Engineer: The target is the regulatory protein TenI from Bacillota: MCNTVSLLAVTNRHLSVHPYPEQITRICQTHPKGLILREKDLEAESYLALAAQVLDICHKYDVPCILHTFWKEAIALGCTSIHLPLPLLRRLSEKEILSSPEFASFTVLGTSVHSVAEAREAEHLGVTYLTAGHIYVTDCKKGLAPRGLHFLQEVCKSVSVPVYGIGGIKFDPVQWQELQSAGATGGCIMSGMMEL

The starting design is an 84-residue helical minibinder: SSEEATKDFKKYLDRLYEAGEIDSQVAQNMFMAFMRFMNELKKAAKEHGGLSKEEQQRRLKELQALQQKMIAEYKAEQAAKAGQ

A model of the two together, with the target as the first chain:
């Protein structure tokens, strides 16, 4: 319990080692802090059907499921957690949808940021958490901390909402300690989760 | 193997969770502690032939003690809430 970070699962069905419902079950058996159903190349009808199935599995394991991009479909399924790409979040703000009764059912709202300026913008737009990436990318300067950790630290200093690192995060306690030291609430794991 | 050990550990967590012995947060913490143990063994094997059997067993006992502490603390917390 001490010295642990919160881990979020992020899906990509193209990386799934097992049949998709089985893979989601395997992820949920590890009880991640949440699961972001990120399947951006699906059409809305296909996403709706898949999300209904994933929500049921996540509910069985008491794992919060956060739908991604398809906010109307999330509403139709009664899901109150949504993650929006920043361009979409901006458009919904410009159209005054974020303040509308239609959108009010969402109690969890996230987005992805790649700069401190974007992090401040996202917080101003009302997100309840954000992901900051990419943290662990190949760096030619050996012996130095990844530049992404400095970026993560600066994001964490600039906002009040929970910040999760994303990009190159594995089941590796050294990384988890580095994320925690930067001030992050935790990290997002995609490929490691889809391989469980 | 590492994959088999992880599969067995997930089954153990599932049994505890379904029995109400732990909640989702404790399960997450126990899994992360298990993954730390597995990663340390993998790292030692990669570097210079691994840990002795005695060292592996000692680290396993430390993991088991930590996890039992997590379970015991959860149960104590639940008992305190029931006494309110």

What is the site like?

Analyst: It includes a largely polar stretch of the target around Arg26, Gln29, Thr30, His31, Tyr61 and Asp62, the segment from Asn3 to Leu7, and a hydrophobic patch with Phe171, Pro173, Trp176 and Leu196. All structures and binding effects here are computed, and none is measured.

Engineer: What happens when the binder has aspartate in place of Lys10, histidine in place of Ala27 and asparagine in place of Gln28?

Analyst: That mutant is inferior by the score, so the start remains the incumbent, the best design so far. Neither can be placed reliably on the target, so contacts cannot explain these changes to the first and second helices.

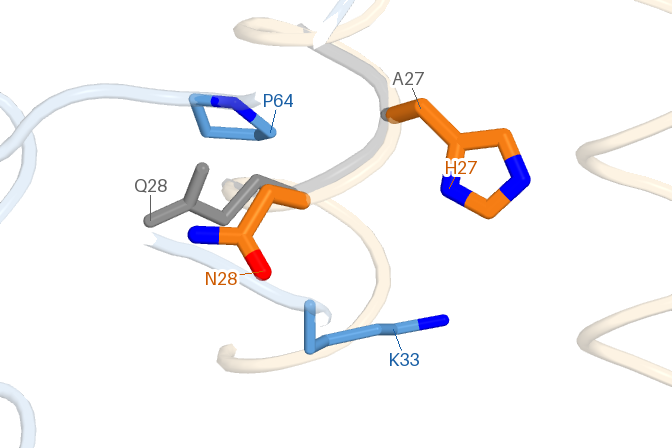
Asn28 and His27 near target Lys33 and Pro64, with the old binder overlaid on the new pose, old side chains gray, new ones orange and target residues blue. Dashes in these pictures mark polar contacts in a single prediction; the text follows the consensus of the predictions, so the two can differ.

Engineer: And phenylalanine in place of both Asp14 and Asn29, with tyrosine in place of Met70?

Analyst: The score is essentially unchanged, and the incumbent stays. With an aromatic ring added to each of its three helices, the binder still has no well-defined position on the target.

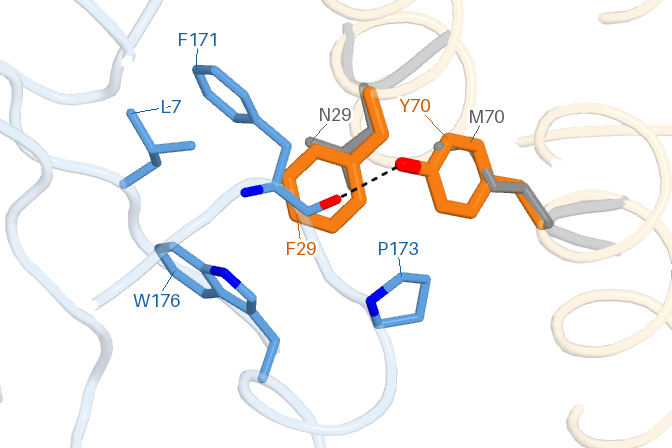
The Phe29 and Tyr70 substitutions with target Leu7, Phe171, Pro173 and Trp176, the old binder overlaid on the new pose.

Engineer: What about isoleucine in place of Met32, histidine in place of Arg36 and phenylalanine in place of Glu73?

Analyst: This mutant is predicted to bind far more tightly and becomes the incumbent. A defined interface appears. On the second helix, Ile32 nestles against target Leu7, Phe171, Pro173 and Trp176, and His36 rests on Pro173. Phe73, on the third helix, makes no lasting contact. A branched hydrocarbon plausibly suits that greasy patch, but no single substitution can take the credit.

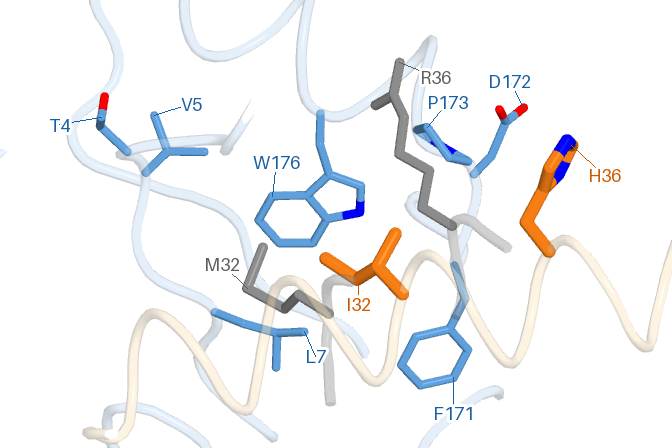
The Ile32 and His36 substitutions beside target Leu7, Phe171, Pro173 and Trp176.

Engineer: How about lysine in place of Glu3, arginine in place of Ile32 and tyrosine in place of His36?

Analyst: It is far inferior by the score and is dropped. The binder loses its reliable placement, which includes a salt bridge from Glu3 to target Arg26 and the packing of Ile32 and His36. Lysine may repel Arg26, and arginine would bring charge into the hydrophobic patch, though the effects cannot be separated.

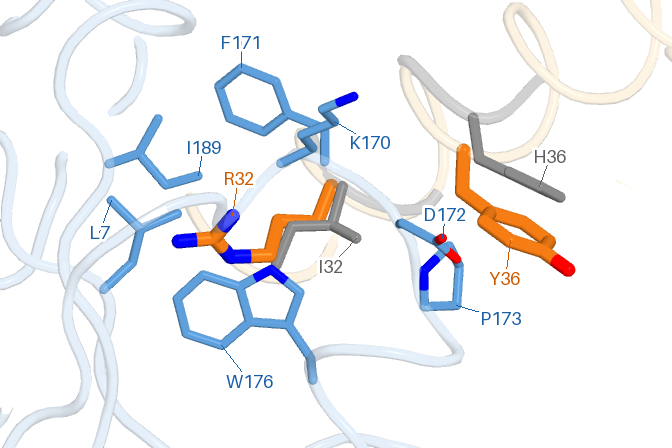
The Arg32 and Tyr36 substitutions laid onto the earlier pose, near target Leu7, Phe171, Pro173 and Trp176.

Engineer: What does phenylalanine in place of Leu13 do?

Analyst: The mutant is predicted to bind more weakly, so leucine stays. Leu13, on the first helix, only grazes target Gln29 and Thr30, and the ring finds no steady partner. Binder Met35 gains contact with target Leu196, but Asp14 and Tyr17 lose their packing against target Tyr61 and Asp62. The extra bulk may shift the helix.

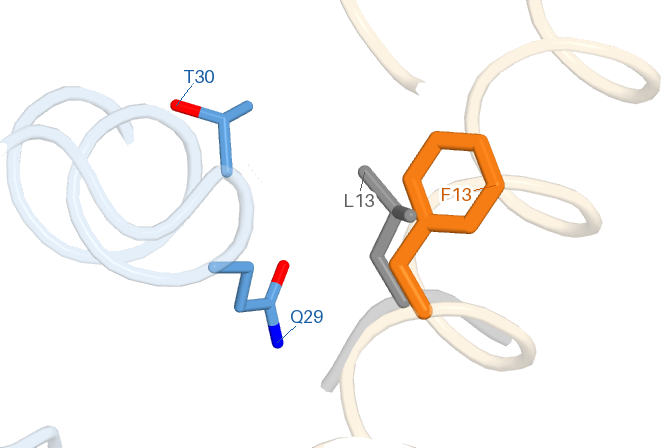
Phenylalanine in place of Leu13, with target Gln29 and Thr30.

Engineer: And glutamine in place of Glu3?

Analyst: The two are about level by the score, and Glu3 is retained. Glutamine gives up the salt bridge to target Arg26 and forms nothing lasting instead, which suggests that this ion pair near the binder's tip contributes little.

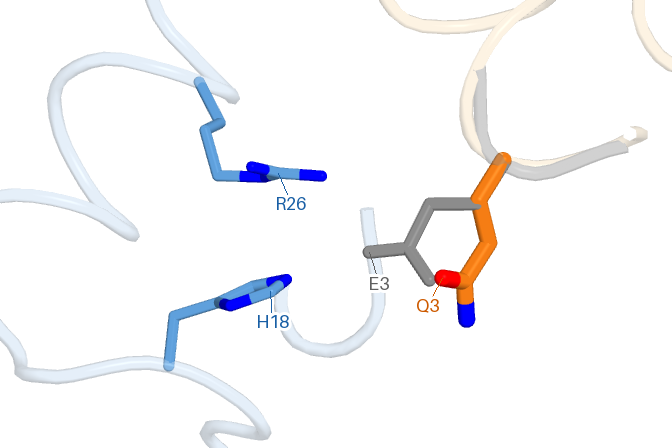
Glutamine in place of Glu3, with target His18 and Arg26.

Engineer: How does histidine in place of Asp14 fare?

Analyst: By the score it is inferior, and it is set aside. From the first helix, both residues hydrogen-bond to target His31 and lie against Tyr61, so the contacts do not explain the difference.

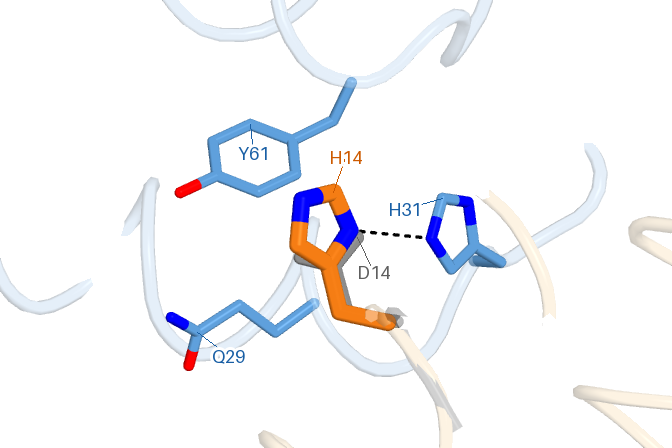
Histidine in place of Asp14, with target Gln29, His31 and Tyr61.

Engineer: What about isoleucine in place of Gln28?

Analyst: Weaker binding is predicted, so the incumbent keeps glutamine. Gln28, on the second helix, touches target Ser6, Leu7 and Pro32 and hydrogen-bonds to the Leu7 backbone. Isoleucine retains only the packing against Leu7. Binder Tyr17 also loses its hold on target Asp62, and binder Asn29 its hydrogen bond to the target's Asn3 backbone. Glutamine's amide probably anchors the helix in a way a hydrocarbon cannot.

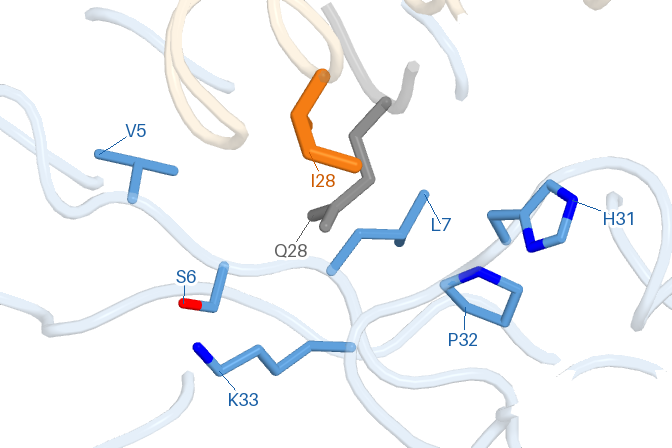
Isoleucine in place of Gln28, with target Val5, Ser6, Leu7 and Pro32.

Engineer: And tryptophan in place of His36?

Analyst: Predicted binding is about the same, and His36 stays. The larger ring keeps the contact with target Pro173 and also reaches Asp172, so touching more surface does not necessarily help.

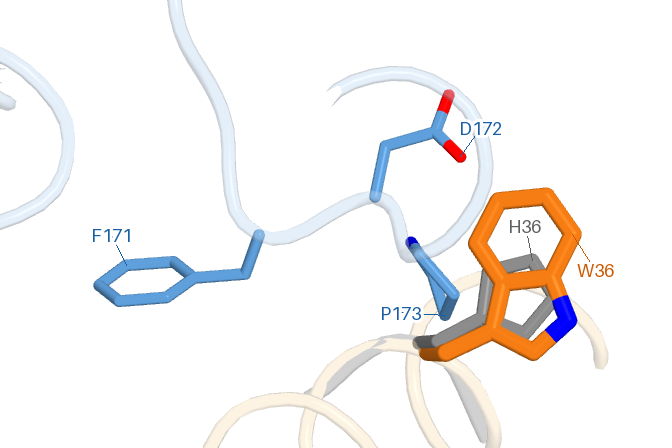
Tryptophan in place of His36, with target Phe171, Asp172 and Pro173.

Engineer: What comes of isoleucine in place of Lys10, alanine in place of Tyr17 and threonine in place of Ile32?

Analyst: This mutant is predicted to bind far more weakly and is discarded. It has no dependable placement. In the incumbent, Lys10 lies against target Arg26 and Thr30, Tyr17 engages target His31 and Asp62, and Ile32 sits in the hydrophobic patch. Removing the tyrosine ring or making position 32 polar could each be costly, but the substitutions come together.

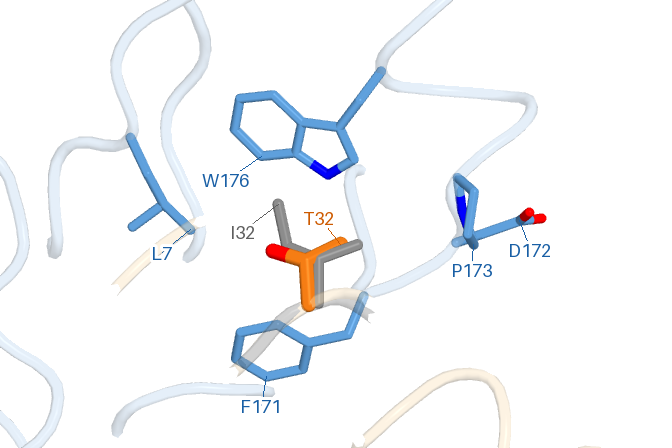
Threonine in place of Ile32, laid onto the earlier pose with target Leu7, Phe171, Pro173 and Trp176.

Engineer: How about histidine in place of Tyr17?

Analyst: It is inferior by the score, so tyrosine remains. Histidine still leans on target His31 from the first helix, but loses both the packing and the hydrogen bond with Asp62, presumably because it is shorter. A new hydrogen bond from binder Gln28 to the target's Lys33 backbone apparently does not compensate.

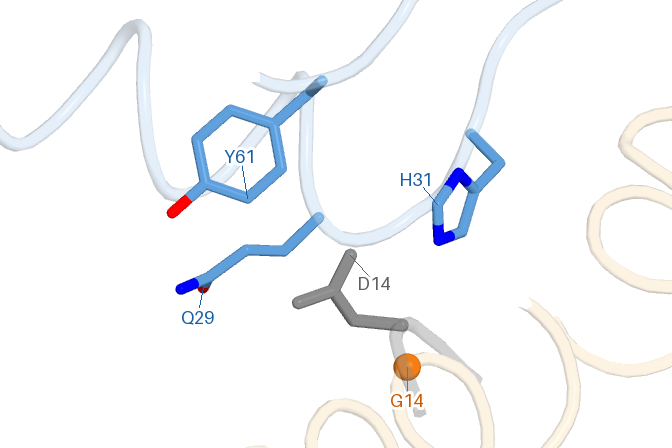
Glycine in place of Asp14, with target Gln29, His31 and Tyr61.

Engineer: And glycine in place of Asp14, against that same incumbent?

Analyst: Much weaker binding is predicted, and Asp14 stays. Aspartate hydrogen-bonds to target His31 and meets Tyr61, whereas glycine merely brushes His31. Binder Tyr17 also lets go of target Asp62, and binder Gln25 of target Thr4. Besides removing the side chain, glycine may loosen the helix.

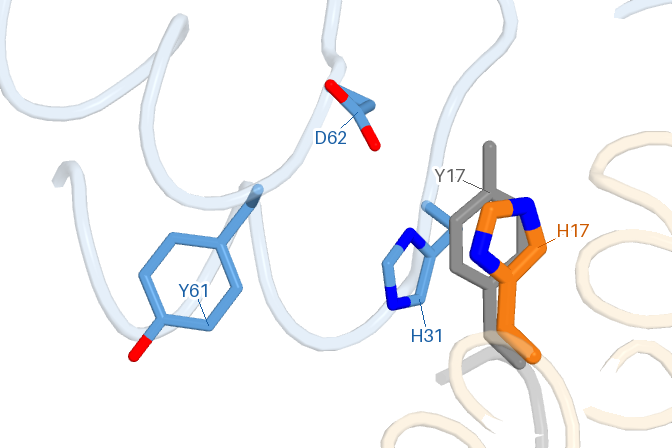
Histidine in place of Tyr17, with target His31, Tyr61 and Asp62.

Engineer: What does leucine in place of Phe31 do?

Analyst: The mutant is far superior by the score and takes over as incumbent. On the second helix, Phe31 contacts target Thr30, Phe171 and Leu196, and leucine keeps the first two. Binder Met35 now reaches Leu196, while binder Leu13 and Asp14 settle against target Thr30 and Gln29, although Ile32 leaves target Leu7. The smaller side chain probably lets both helices seat more closely.

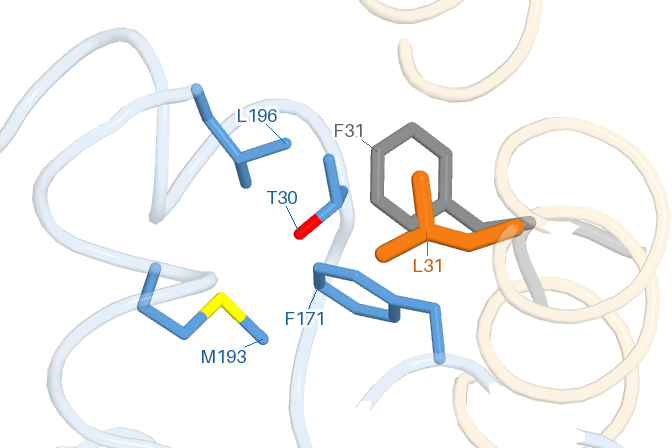
Leucine in place of Phe31, with target Thr30, Phe171, Met193 and Leu196.

Engineer: And asparagine in place of Tyr17?

Analyst: It is predicted to bind far more weakly and is not kept. Tyrosine lies against target His31 and hydrogen-bonds to Asp62, while the mutant cannot be positioned with confidence. Like histidine, asparagine can form hydrogen bonds but probably lacks the reach, and it has no ring to offer His31.

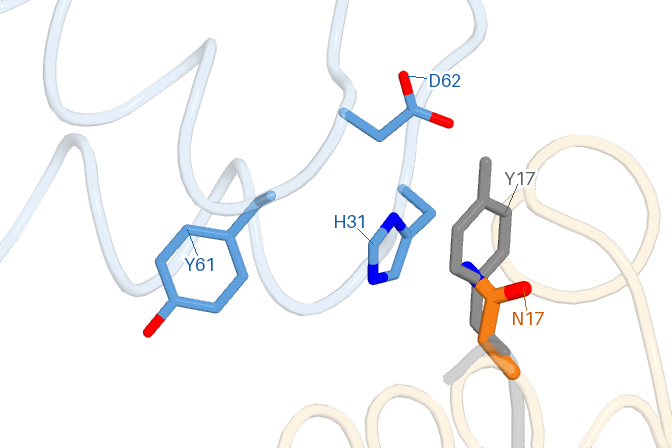
Asparagine in place of Tyr17, laid onto the earlier pose with target His31, Tyr61 and Asp62.

Engineer: What about isoleucine in place of Lys10 by itself?

Analyst: That mutant is predicted to bind more tightly and becomes the incumbent. Lysine touches target Arg26 and Thr30 but holds its positive charge close to the arginine's. Isoleucine keeps both contacts and adds Gln29, and likely relieves the repulsion. This suggests that the earlier triple mutant containing it suffers from its changes at 17 or 32, though that one also lacks Leu31.

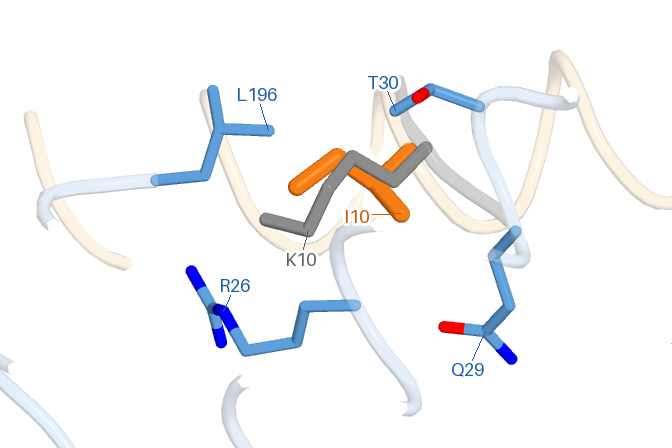
Isoleucine in place of Lys10, with target Arg26, Gln29, Thr30 and Leu196.

Engineer: Which design is best overall?

Analyst: It is this incumbent: SSEEATKDFIKYLDRLYEAGEIDSQVAQNMLIAFMHFMNELKKAAKEHGGLSKEEQQRRLKELQALQQKMIAFYKAEQAAKAGQ

It differs from the start by Ile10, Leu31, Ile32, His36 and Phe73, is far superior by the score, and has a confidently predicted interface.

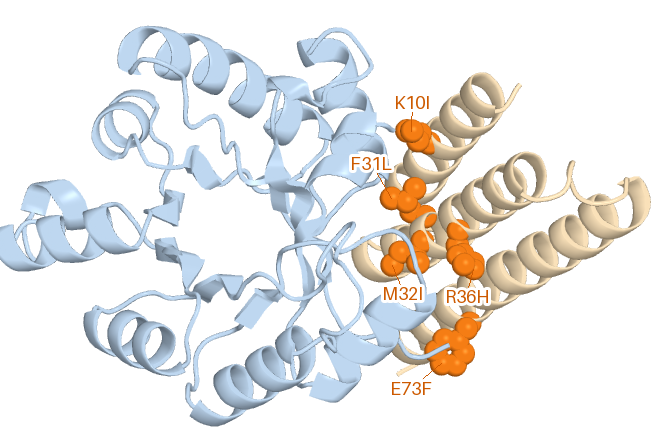
The whole final complex, with the target pale blue, the binder pale orange and side chains that differ from the start as orange spheres.

Engineer: So what does this target want from a binder?

Analyst: The predictions favor medium-sized hydrophobic side chains on the second helix, with Leu31, Ile32 and Met35 gathered around target Phe171, though only Leu31 has its benefit isolated. They also favor uncharged, hydrophobic Ile10 beside target Arg26. The polar anchors are Asp14 for target His31, the long aromatic Tyr17 for His31 and Asp62, and Gln28 for the target backbone at Val5 and Leu7. Binder position 3 tolerates glutamine, and 36 tolerates tryptophan. The predictions argue against phenylalanine at 13 or 31, lysine at 10, glycine or histidine at 14, shorter residues at 17, isoleucine at 28 and, less certainly, polar or charged residues at 32.